# Antibody Fv variants against a DUF86 domain-containing protein

Target, a DUF86 domain-containing protein: MDENRVLRIIDKIDKYLDELNSIIPKTYDEYEISISYKRACERLLQISLESVLDICNLLISSLKLGLPSDEEDGFKKLAAKKIISEKMRLKLIEMKKMRNVLVHRYGEIKDAEVYDSLTENLEDFETFKEEILKFLKRK

Starting Fv, with VH and VL each numbered sequentially: VH: QITLKESGPTLVKPTQTLTLTCTFSGFSLAKAAVAVSWIRQPPGKALEWLASIWSINLNIYNPSLKSRLTVTKDTSKNQVVLTMTNMDPVDTATYYCAREKKNSFDYWGQGTLVTVSS VL: DIQMTQSPSSLSTSVGDRVTITCRASQDVGDYFAWYQQKPGKAPKLLIYDADTLQSGVASRFSGSGSGTDFTFTISSLQPEDVATYFCQQGYSPSDTFGQGTKLEIK

Backbone model:
């Protein structure tokens, strides 16, 4: 397994999270009034979520865990191998829902849902990274 | 400084509903990386996890007690409320709230002893 | 539920001795494993998480090892203040489970 590819994606997530932390407005009212901040935060959140999914897919393929029937089956495979906890599997299902909202709902993105995700889910990326790094150290 | 404190009744009669409040400070449940969890310890026995509530809409309950438990949060007050219905003398225990991070419980309240007797 | 079998149930030893407590999970929990100290009338205190990582502010004489199903907790040199009950915990499953505890006393 090429650990360097996983580590490079983790470095991208770190960069995206640093950028998000520098621009997220302190309040929803500040977020709501700025189209520029909304679009920047939406994009950074989307590519951060996609990078998490990229790591999951890379590990499934590199470790030959079998072709998943869908993304949630992929998370189940990772949890079964103790690469992530079952607690993290449940969190990844919620992250996938937000990514799907960002990708598929151009005409009806609810700004409050995105802002809640920015404030509620930001540290979930760190927890995911820590579980992945712990797995890589065991190898 | 992170603290948690349990409050509520210390004596409950059988069949009554227990309501406990966890008031915490030094962190926010508006962020998703942590949970507030309820854990009880009957006198002289092991700890038993009851429920966890995350900043996202993810409430998790002990399957053996799920029908009796409800956990809610008020993030503006930094409070989590546990409701446990149909109390029985076997539910006599010290009830703790704790912060869950990295799949472990890093900060605990002092606990409150709840006695269930007629 | 994942059952946690802890041994011994009690232990009496001397200041300066090495203390070893073991815990077995009924199924593979990876490294999602923690150890706690609880003194009478007090809440548990986290000592070790992720099987072998020392919690911040915890003395270096405490250590943990193992993965999968078999875990070991060690105090390298017992101190008087270490008199307590020690518990293991698995954190792999959302249904967290704890060992029954090991009561540690000084002779």
């Amino acid at each position: 397994m090429d650990e360097n590819r996983v580590l490079r994606i983790i470095d991208k997530i770190d960069k995206y999270l640093d950028e998000l932390n520098s621009i997220i407005p302190k309040t929803y009212d500040e977020y709501e009034i700025s189209i520029s901040y909304k679009r920047a935060c939406e994009r950074l959140l989307q590519i951060s979520l996609e990078s998490v999914l990229d790591i999951c897919n890379l590990l499934i393929s590199s470790l030959k865990l079998g072709l998943p029937s869908d993304e949630e089956d992929g998370f189940k495979k990772l949890a079964a191998k103790k690469i992530i906890s079952e607690k993290m599997r449940l969190k990844l299902i919620e992250m996938k829902k937000m990514r799907n909202v960002l990708v598929h709902r151009y005409g009806e993105i609810k700004d409050a849902e995105v802002y809640d995700s920015l404030t509620e889910n930001l540290e979930d990326f760190e927890t995911f990274k820590e579980e992945i790094l712990k797995f890589l150290k065991r190898k | 400084q992170i603290t948690l404190k349990e409050s509520g009744p210390t004596l409950v009669k059988p069949t009554q509903t227990l309501t406990l409040t966890c008031t915490f400070s030094g962190f926010s449940l508006a962020k998703a990386a942590v949970a507030v969890s309820w854990i009880r310890q009957p006198p002289g026995k092991a700890l038993e996890w009851l429920a966890s509530i995350w900043s996202i809409n993810l409430n998790i309950y002990n399957p053996s007690l799920k029908s009796r438990l409800t956990v809610t949060k008020d993030t503006s007050k930094n409070q989590v409320v546990l409701t446990m219905t149909n109390m029985d003398p076997v539910d006599t225990a010290t009830y703790y709230c704790a912060r869950e991070k990295k799949n472990s419980f890093d900060y605990w309240g002092q606990g409150t002893l709840v006695t269930v007797s007629s | 539920d994942i059952q946690m079998t802890q041994s011994p149930s009690s232990l009496s030893t001397s200041v300066g001795d090495r203390v070893t407590i073991t815990c077995r999970a009924s199924q593979d929990v990876g490294d999602y494993f923690a150890w706690y100290q609880q003194k009478p009338g007090k809440a548990p205190k986290l000592l070790i998480y992720d099987a072998d990582t020392l919690q911040s502010g915890v003395a270096s004489r405490f250590s943990g090892s193992g993965s999968g199903t078999d875990f070991t907790f060690t105090i390298s040199s017992l101190q008087p203040e270490d008199v307590a009950t020690y518990f293991c915990q698995q954190g792999y499953s959302p249904s967290d489970t704890f060992g029954q505890g090991t009561k540690l006393e000084i002779k």

All structures and binding effects described here are computed predictions, not laboratory measurements.

## VL tyrosine 32 to tryptophan

Under VL tyrosine 32 to tryptophan, predicted affinity moves sharply upward. The tyrosine lies against target Ile84, Ser85 and Glu131, hydrogen bonding to Glu131 and the Ser85 backbone. Tryptophan gives up both bonds but keeps the packing and extends it to target Lys82, so the broader ring probably repays the loss. VH Asn103 switches its hydrogen bond from target Glu131 to Ser85, and two backbone bonds appear elsewhere. This candidate becomes the incumbent, the best design so far.

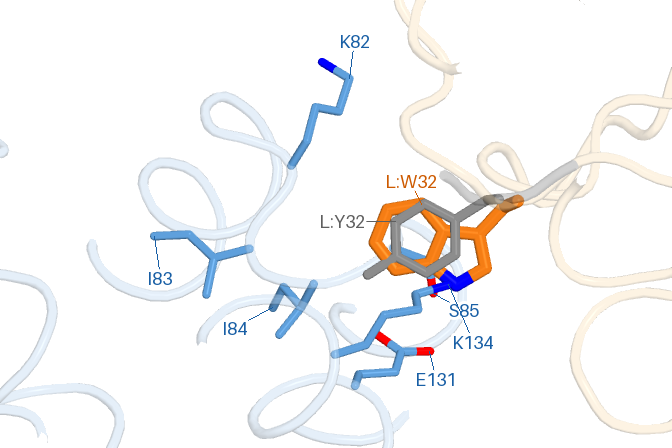
VL tyrosine 32 (gray) to tryptophan (orange), with target Lys82, Ile84, Ser85 and Glu131 in blue. Here and below, any dashes link polar atoms that lie close in one sampled model; the text goes by what most predictions agree on, which may be fewer bonds.

## VL tyrosine 92 to lysine

When VL tyrosine 92 to lysine is introduced into the incumbent, predicted binding declines steeply. The tyrosine rests on target Lys82, Ser85 and Glu86 and hydrogen bonds to the Ala79 backbone. The variant cannot be placed reliably, but a flexible cation near target Lys82 seems a poor substitute for that ring.

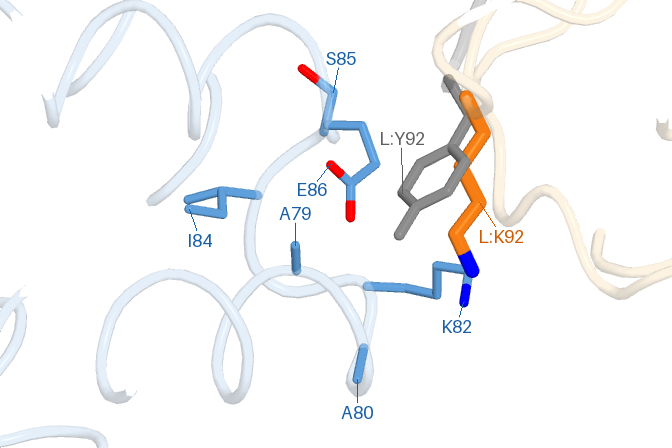
VL tyrosine 92 to lysine, overlaid on the incumbent's pose, with target Ala79, Lys82, Ser85 and Glu86.

## VH leucine 58 to valine, VL tyrosine 92 to arginine, VL aspartate 96 to alanine

Given these three mutations, we would expect greatly diminished binding. Besides removing the VL Tyr92 ring, they shorten VH Leu58, which touches target Leu90, and delete the VL Asp96 carboxylate that pairs with target Lys87. No dependable pose emerges, and the blame cannot be divided.

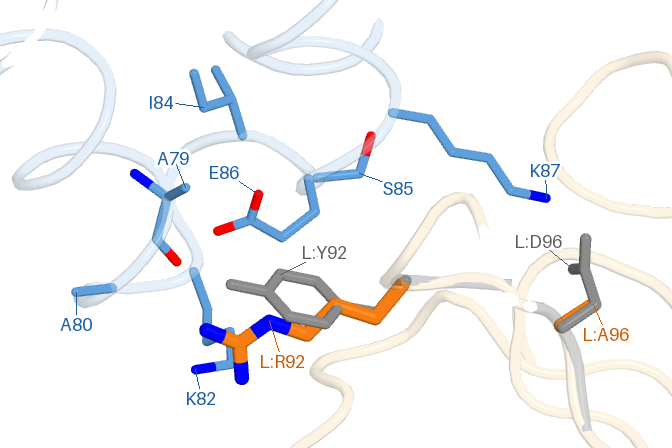
VL tyrosine 92 to arginine and aspartate 96 to alanine, overlaid on the incumbent's pose, with target Ala79, Glu86 and Lys87.

## VL proline 94 to glutamate

With VL proline 94 to glutamate, predicted binding is up on the incumbent. Proline only nestles against target Glu86, Lys87 and Leu90. Glutamate keeps the Leu90 contact, forms a salt bridge with target Arg89 and makes a backbone hydrogen bond to Glu86, plausibly through the amide hydrogen that proline lacks. These gains apparently outweigh the nearby like charge of Glu86 and a lost backbone bond between VL Tyr92 and target Lys87. The mutation is carried forward.

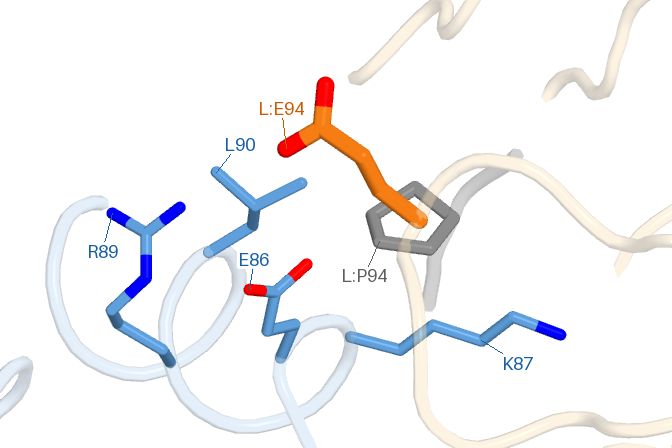
VL proline 94 to glutamate, with target Glu86, Lys87, Arg89 and Leu90.

## VH glutamate 100 to tryptophan

Changing VH glutamate 100 to tryptophan badly hurts predicted binding. The glutamate forms a salt bridge with target Lys87, as VL Asp96 does. A bulky, neutral indole cannot replace that pairing and may crowd the site, though the variant's placement is too uncertain to tell.

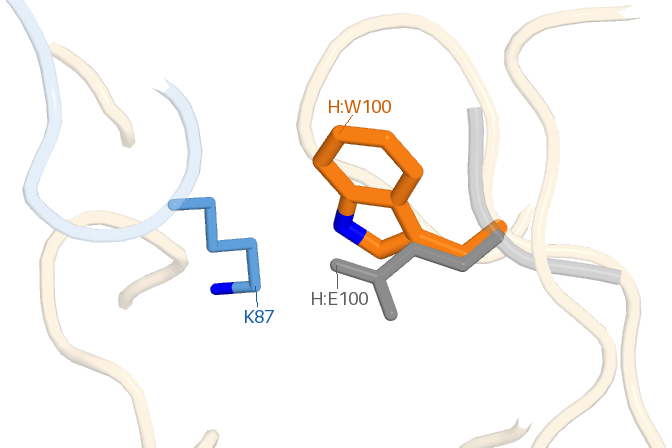
VH glutamate 100 to tryptophan, with target Lys87.

## VH isoleucine 60 to leucine, VL glycine 30 to alanine, VL tyrosine 92 to lysine

Under this trio, modelled affinity moves far downward. In the incumbent, VH Ile60 contacts target Leu90 and VL Gly30 grazes target Lys82; the candidate gives no trustworthy complex to compare. VL Lys92 has already been damaging alone and could account for the drop, leaving the two milder mutations unjudged.

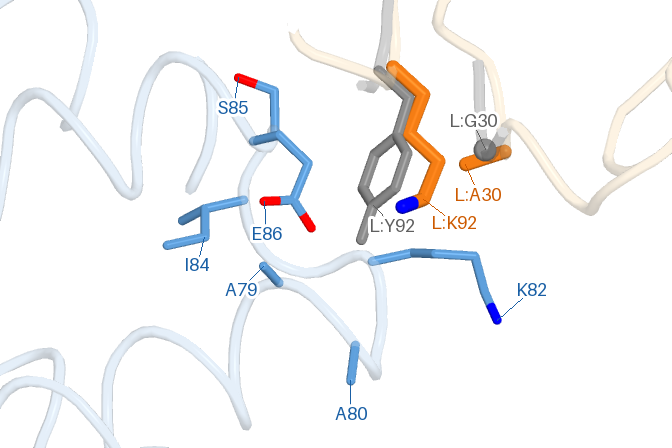
VL tyrosine 92 to lysine and glycine 30 to alanine, with target Ala79, Lys82 and Glu86.

## VL tyrosine 92 to lysine, alongside VL Glu94

When VL tyrosine 92 to lysine alone enters the present incumbent, computed binding again falls heavily. The ring and the hydroxyl that reaches target Ala79 are gone, and the pose is unresolved. The added salt bridge from VL Glu94 evidently does not make this tyrosine dispensable.

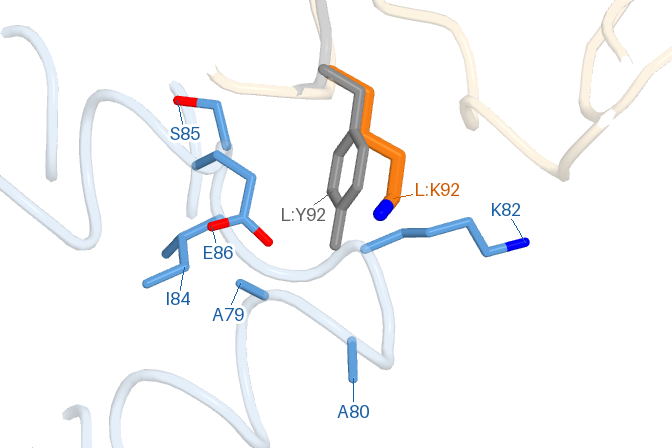
VL tyrosine 92 to lysine, with target Ala79, Lys82, Ser85 and Glu86.

## VH asparagine 103 to glutamine

Given VH asparagine 103 to glutamine, expected binding is much diminished. Yet the longer amide keeps the hydrogen bond to target Ser85 and adds one to Glu131, while VH Ser55 gains one to the target Glu120 backbone. The contacts do not explain this result, and asparagine stays.

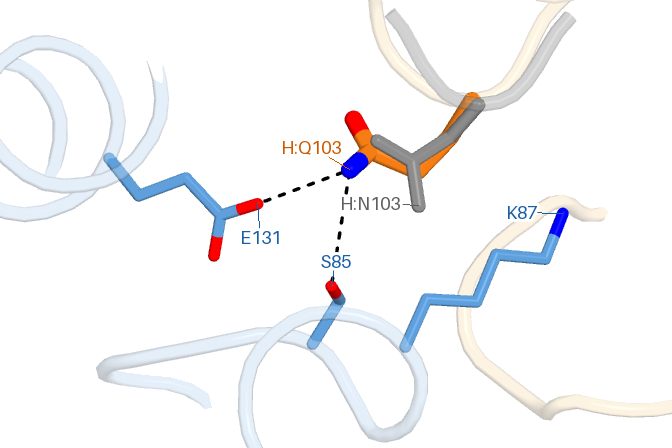
VH asparagine 103 to glutamine, with target Ser85, Lys87 and Glu131.

## VH alanine 32 to glycine, VH alanine 33 to glycine, VL glycine 30 to alanine

With these three on the binder, predicted binding is up against the incumbent. VH Ala33 leans on target Glu123, whereas its glycine replacement makes a backbone hydrogen bond to target Asp124, and VH Gly32 brushes more of that helix than alanine does. Shedding two methyl groups may let the loop settle closer.

Meanwhile VL Ala30 firms up a glancing contact with target Lys82, and VL Asp31 gains a salt bridge to target Lys134, although VH Asn103 loses its bond to target Ser85. No single mutation can take the credit, and all three pass into the new incumbent.

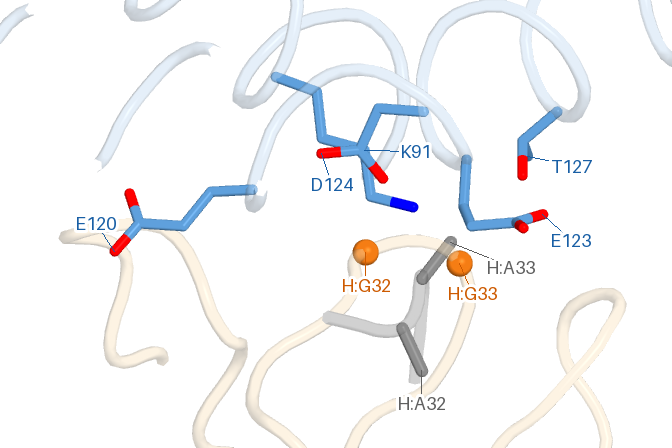
VH alanines 32 and 33 to glycine, with target Glu120, Glu123 and Asp124.

## VH lysine 102 to methionine, VL tyrosine 92 to leucine, VL aspartate 96 to threonine

This combined change severely hurts modelled binding. VH Met102 lies against target Glu130 and Glu131, where lysine only skims Glu130. But VL Leu92 keeps just the contact with target Lys82 and the backbone bond to Glu86, and VL Thr96 abandons the salt bridge with target Lys87. The VL losses probably dominate, though none is isolated here.

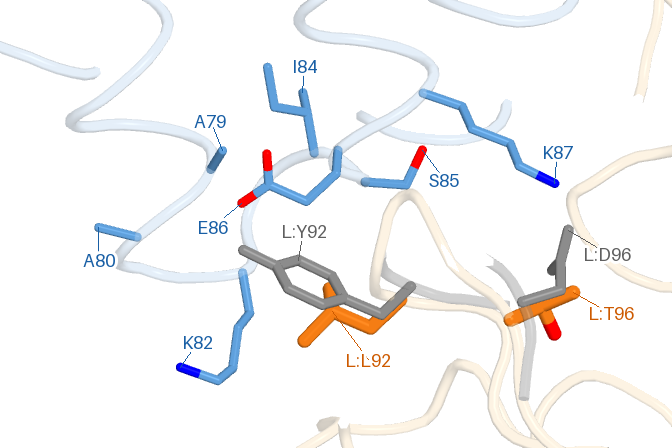
VL tyrosine 92 to leucine and aspartate 96 to threonine, with target Lys82, Glu86 and Lys87.

## VH isoleucine 60 to leucine, VL tryptophan 32 to phenylalanine, VL tyrosine 92 to proline

Under these mutations, predicted affinity drops a long way. With no reliable pose, we have only chemistry to go on. Phenylalanine shrinks a ring that now spans target Lys82, Ile84, Ser85, Glu131 and Lys134. Proline removes the other aromatic and may disturb the backbone bond to target Glu86. The effect of VH Leu60 remains unknown.

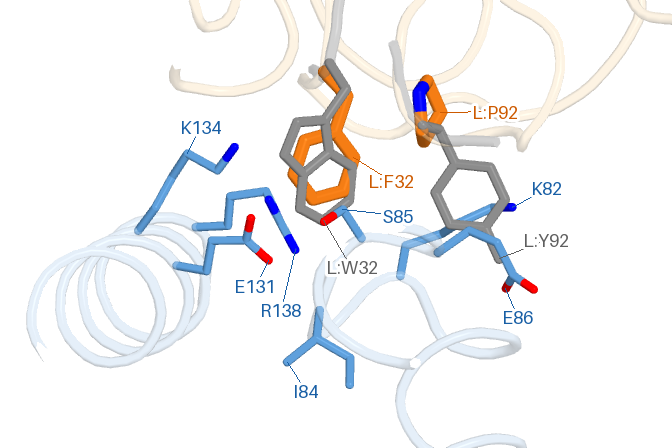
VL tryptophan 32 to phenylalanine and tyrosine 92 to proline, with target Lys82, Ser85, Glu86 and Glu131.

## VH asparagine 57 to arginine, VH glutamate 100 to aspartate, VL tyrosine 92 to asparagine

When this set is introduced into the incumbent, computed binding declines sharply. VH Arg57 finds no stable partner, where asparagine lightly touches target Glu94, and VH Asp100 still pairs with target Lys87. VL Asn92 retains only the backbone bond to target Glu86. The missing tyrosine is the likeliest cause, although the other mutations may contribute.

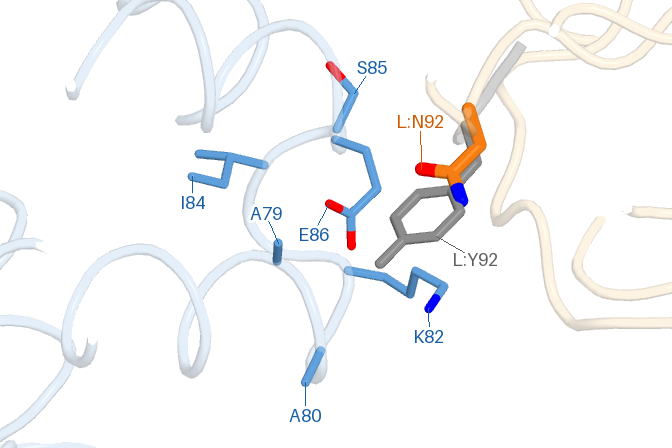
VL tyrosine 92 to asparagine, with target Ala79, Lys82, Ser85 and Glu86.

## VL tryptophan 32 to aspartate

Given VL tryptophan 32 to aspartate, we would expect far weaker binding. The indole links the target's Lys82–Ser85 loop to the helix bearing Glu131 and Lys134. The variant has no well-defined pose, but aspartate is presumably too small to cover that surface and may be repelled by Glu131.

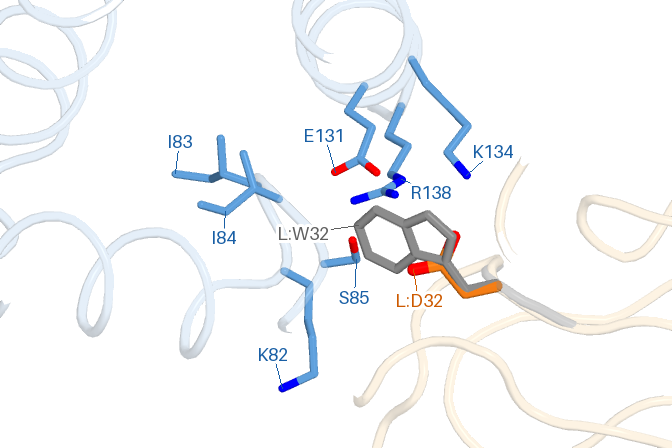
VL tryptophan 32 to aspartate, overlaid on the incumbent's pose, with target Lys82, Ile84, Glu131 and Lys134.

## VH glycine 32 to tyrosine

With VH glycine 32 to tyrosine, predicted binding is far below the incumbent's. The ring only grazes target Glu120 and Glu123, as glycine already does, and neighbouring VH Gly33 loses its backbone bond to target Asp124. This suggests that the loop needs a small residue here to approach the helix.

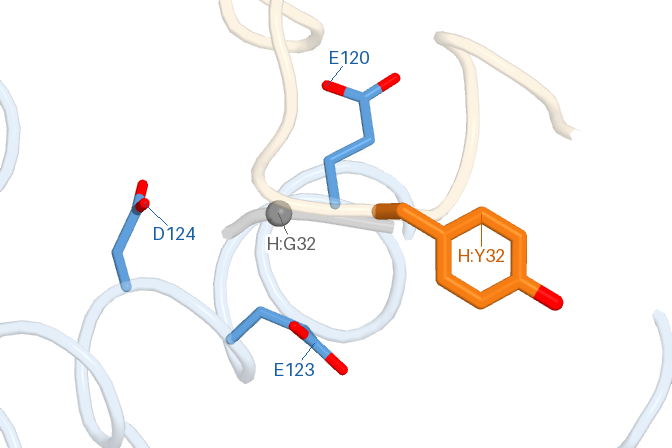
VH glycine 32 to tyrosine, with target Glu120, Glu123 and Asp124.

## VH lysine 31 to tyrosine, VL alanine 30 to aspartate, VL serine 93 to lysine

This triple change greatly hurts predicted binding. VH Tyr31 sits more firmly on target Thr119 than lysine does, while VL Lys93 stays as peripheral as serine. VL Asp30 gains a salt bridge to target Arg138, but VL Asp31 loses its own. VL Glu94 also lets go of target Arg89 and its hydrogen bond to Glu86. These indirect losses may explain the drop, but cannot be traced to one mutation.

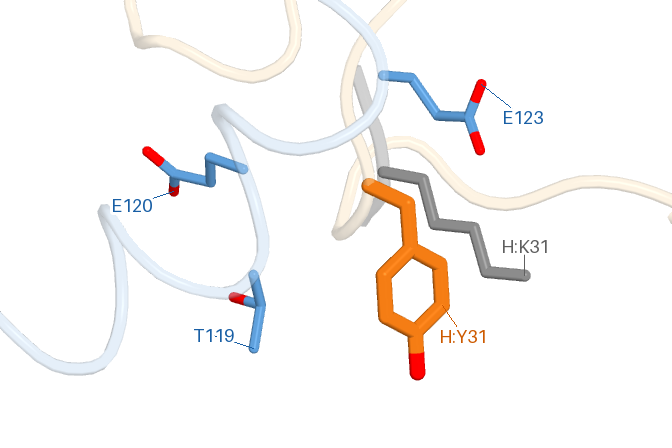
VH lysine 31 to tyrosine, with target Thr119, Glu120 and Glu123.

## The mutations carried forward

The best-ranked design combines VH alanines 32 and 33 to glycine with VL glycine 30 to alanine, tyrosine 32 to tryptophan and proline 94 to glutamate. It is predicted to bind far better than the start, through a confidently modelled interface.

Its sequence: VH: QITLKESGPTLVKPTQTLTLTCTFSGFSLAKGGVAVSWIRQPPGKALEWLASIWSINLNIYNPSLKSRLTVTKDTSKNQVVLTMTNMDPVDTATYYCAREKKNSFDYWGQGTLVTVSS VL: DIQMTQSPSSLSTSVGDRVTITCRASQDVADWFAWYQQKPGKAPKLLIYDADTLQSGVASRFSGSGSGTDFTFTISSLQPEDVATYFCQQGYSESDTFGQGTKLEIK

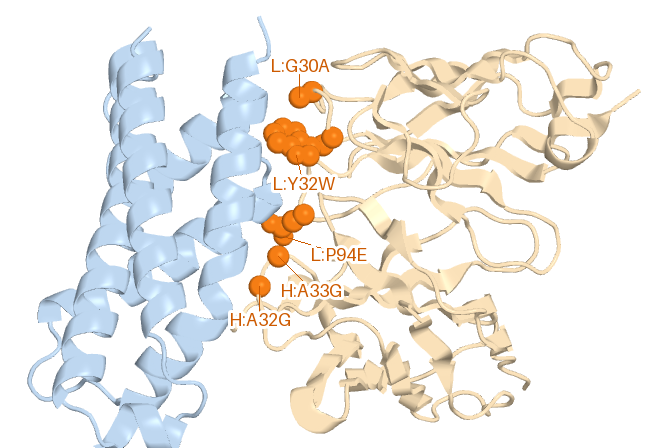
The whole final complex, target pale blue and binder pale orange, with side chains that differ from the start as orange spheres.

## What this target wants from a binder

The predictions favor two large aromatics against the target's Lys82–Ser85 loop: VL Trp32 for breadth, and VL Tyr92 for packing plus a hydrogen bond to target Ala79. Around them, they favor acids facing the target's basic residues: VH Glu100 and VL Asp96 at Lys87, VL Glu94 at Arg89, VL Asp50 at Lys134, and VL Asp31 at Lys134 and Arg138.

The preferred design also pairs glycines at VH 32 and 33 with alanine at VL 30, and keeps asparagine over glutamine at VH 103. VH Trp54, Ile56, Leu58 and Ile60 supply hydrophobic packing around target Leu90, Lys91 and Glu94, though none is tested alone.

The predictions argue against trading either VL aromatic for a charged residue, putting bulk at VH 32 or 100, or adding contacts at the expense of established salt bridges.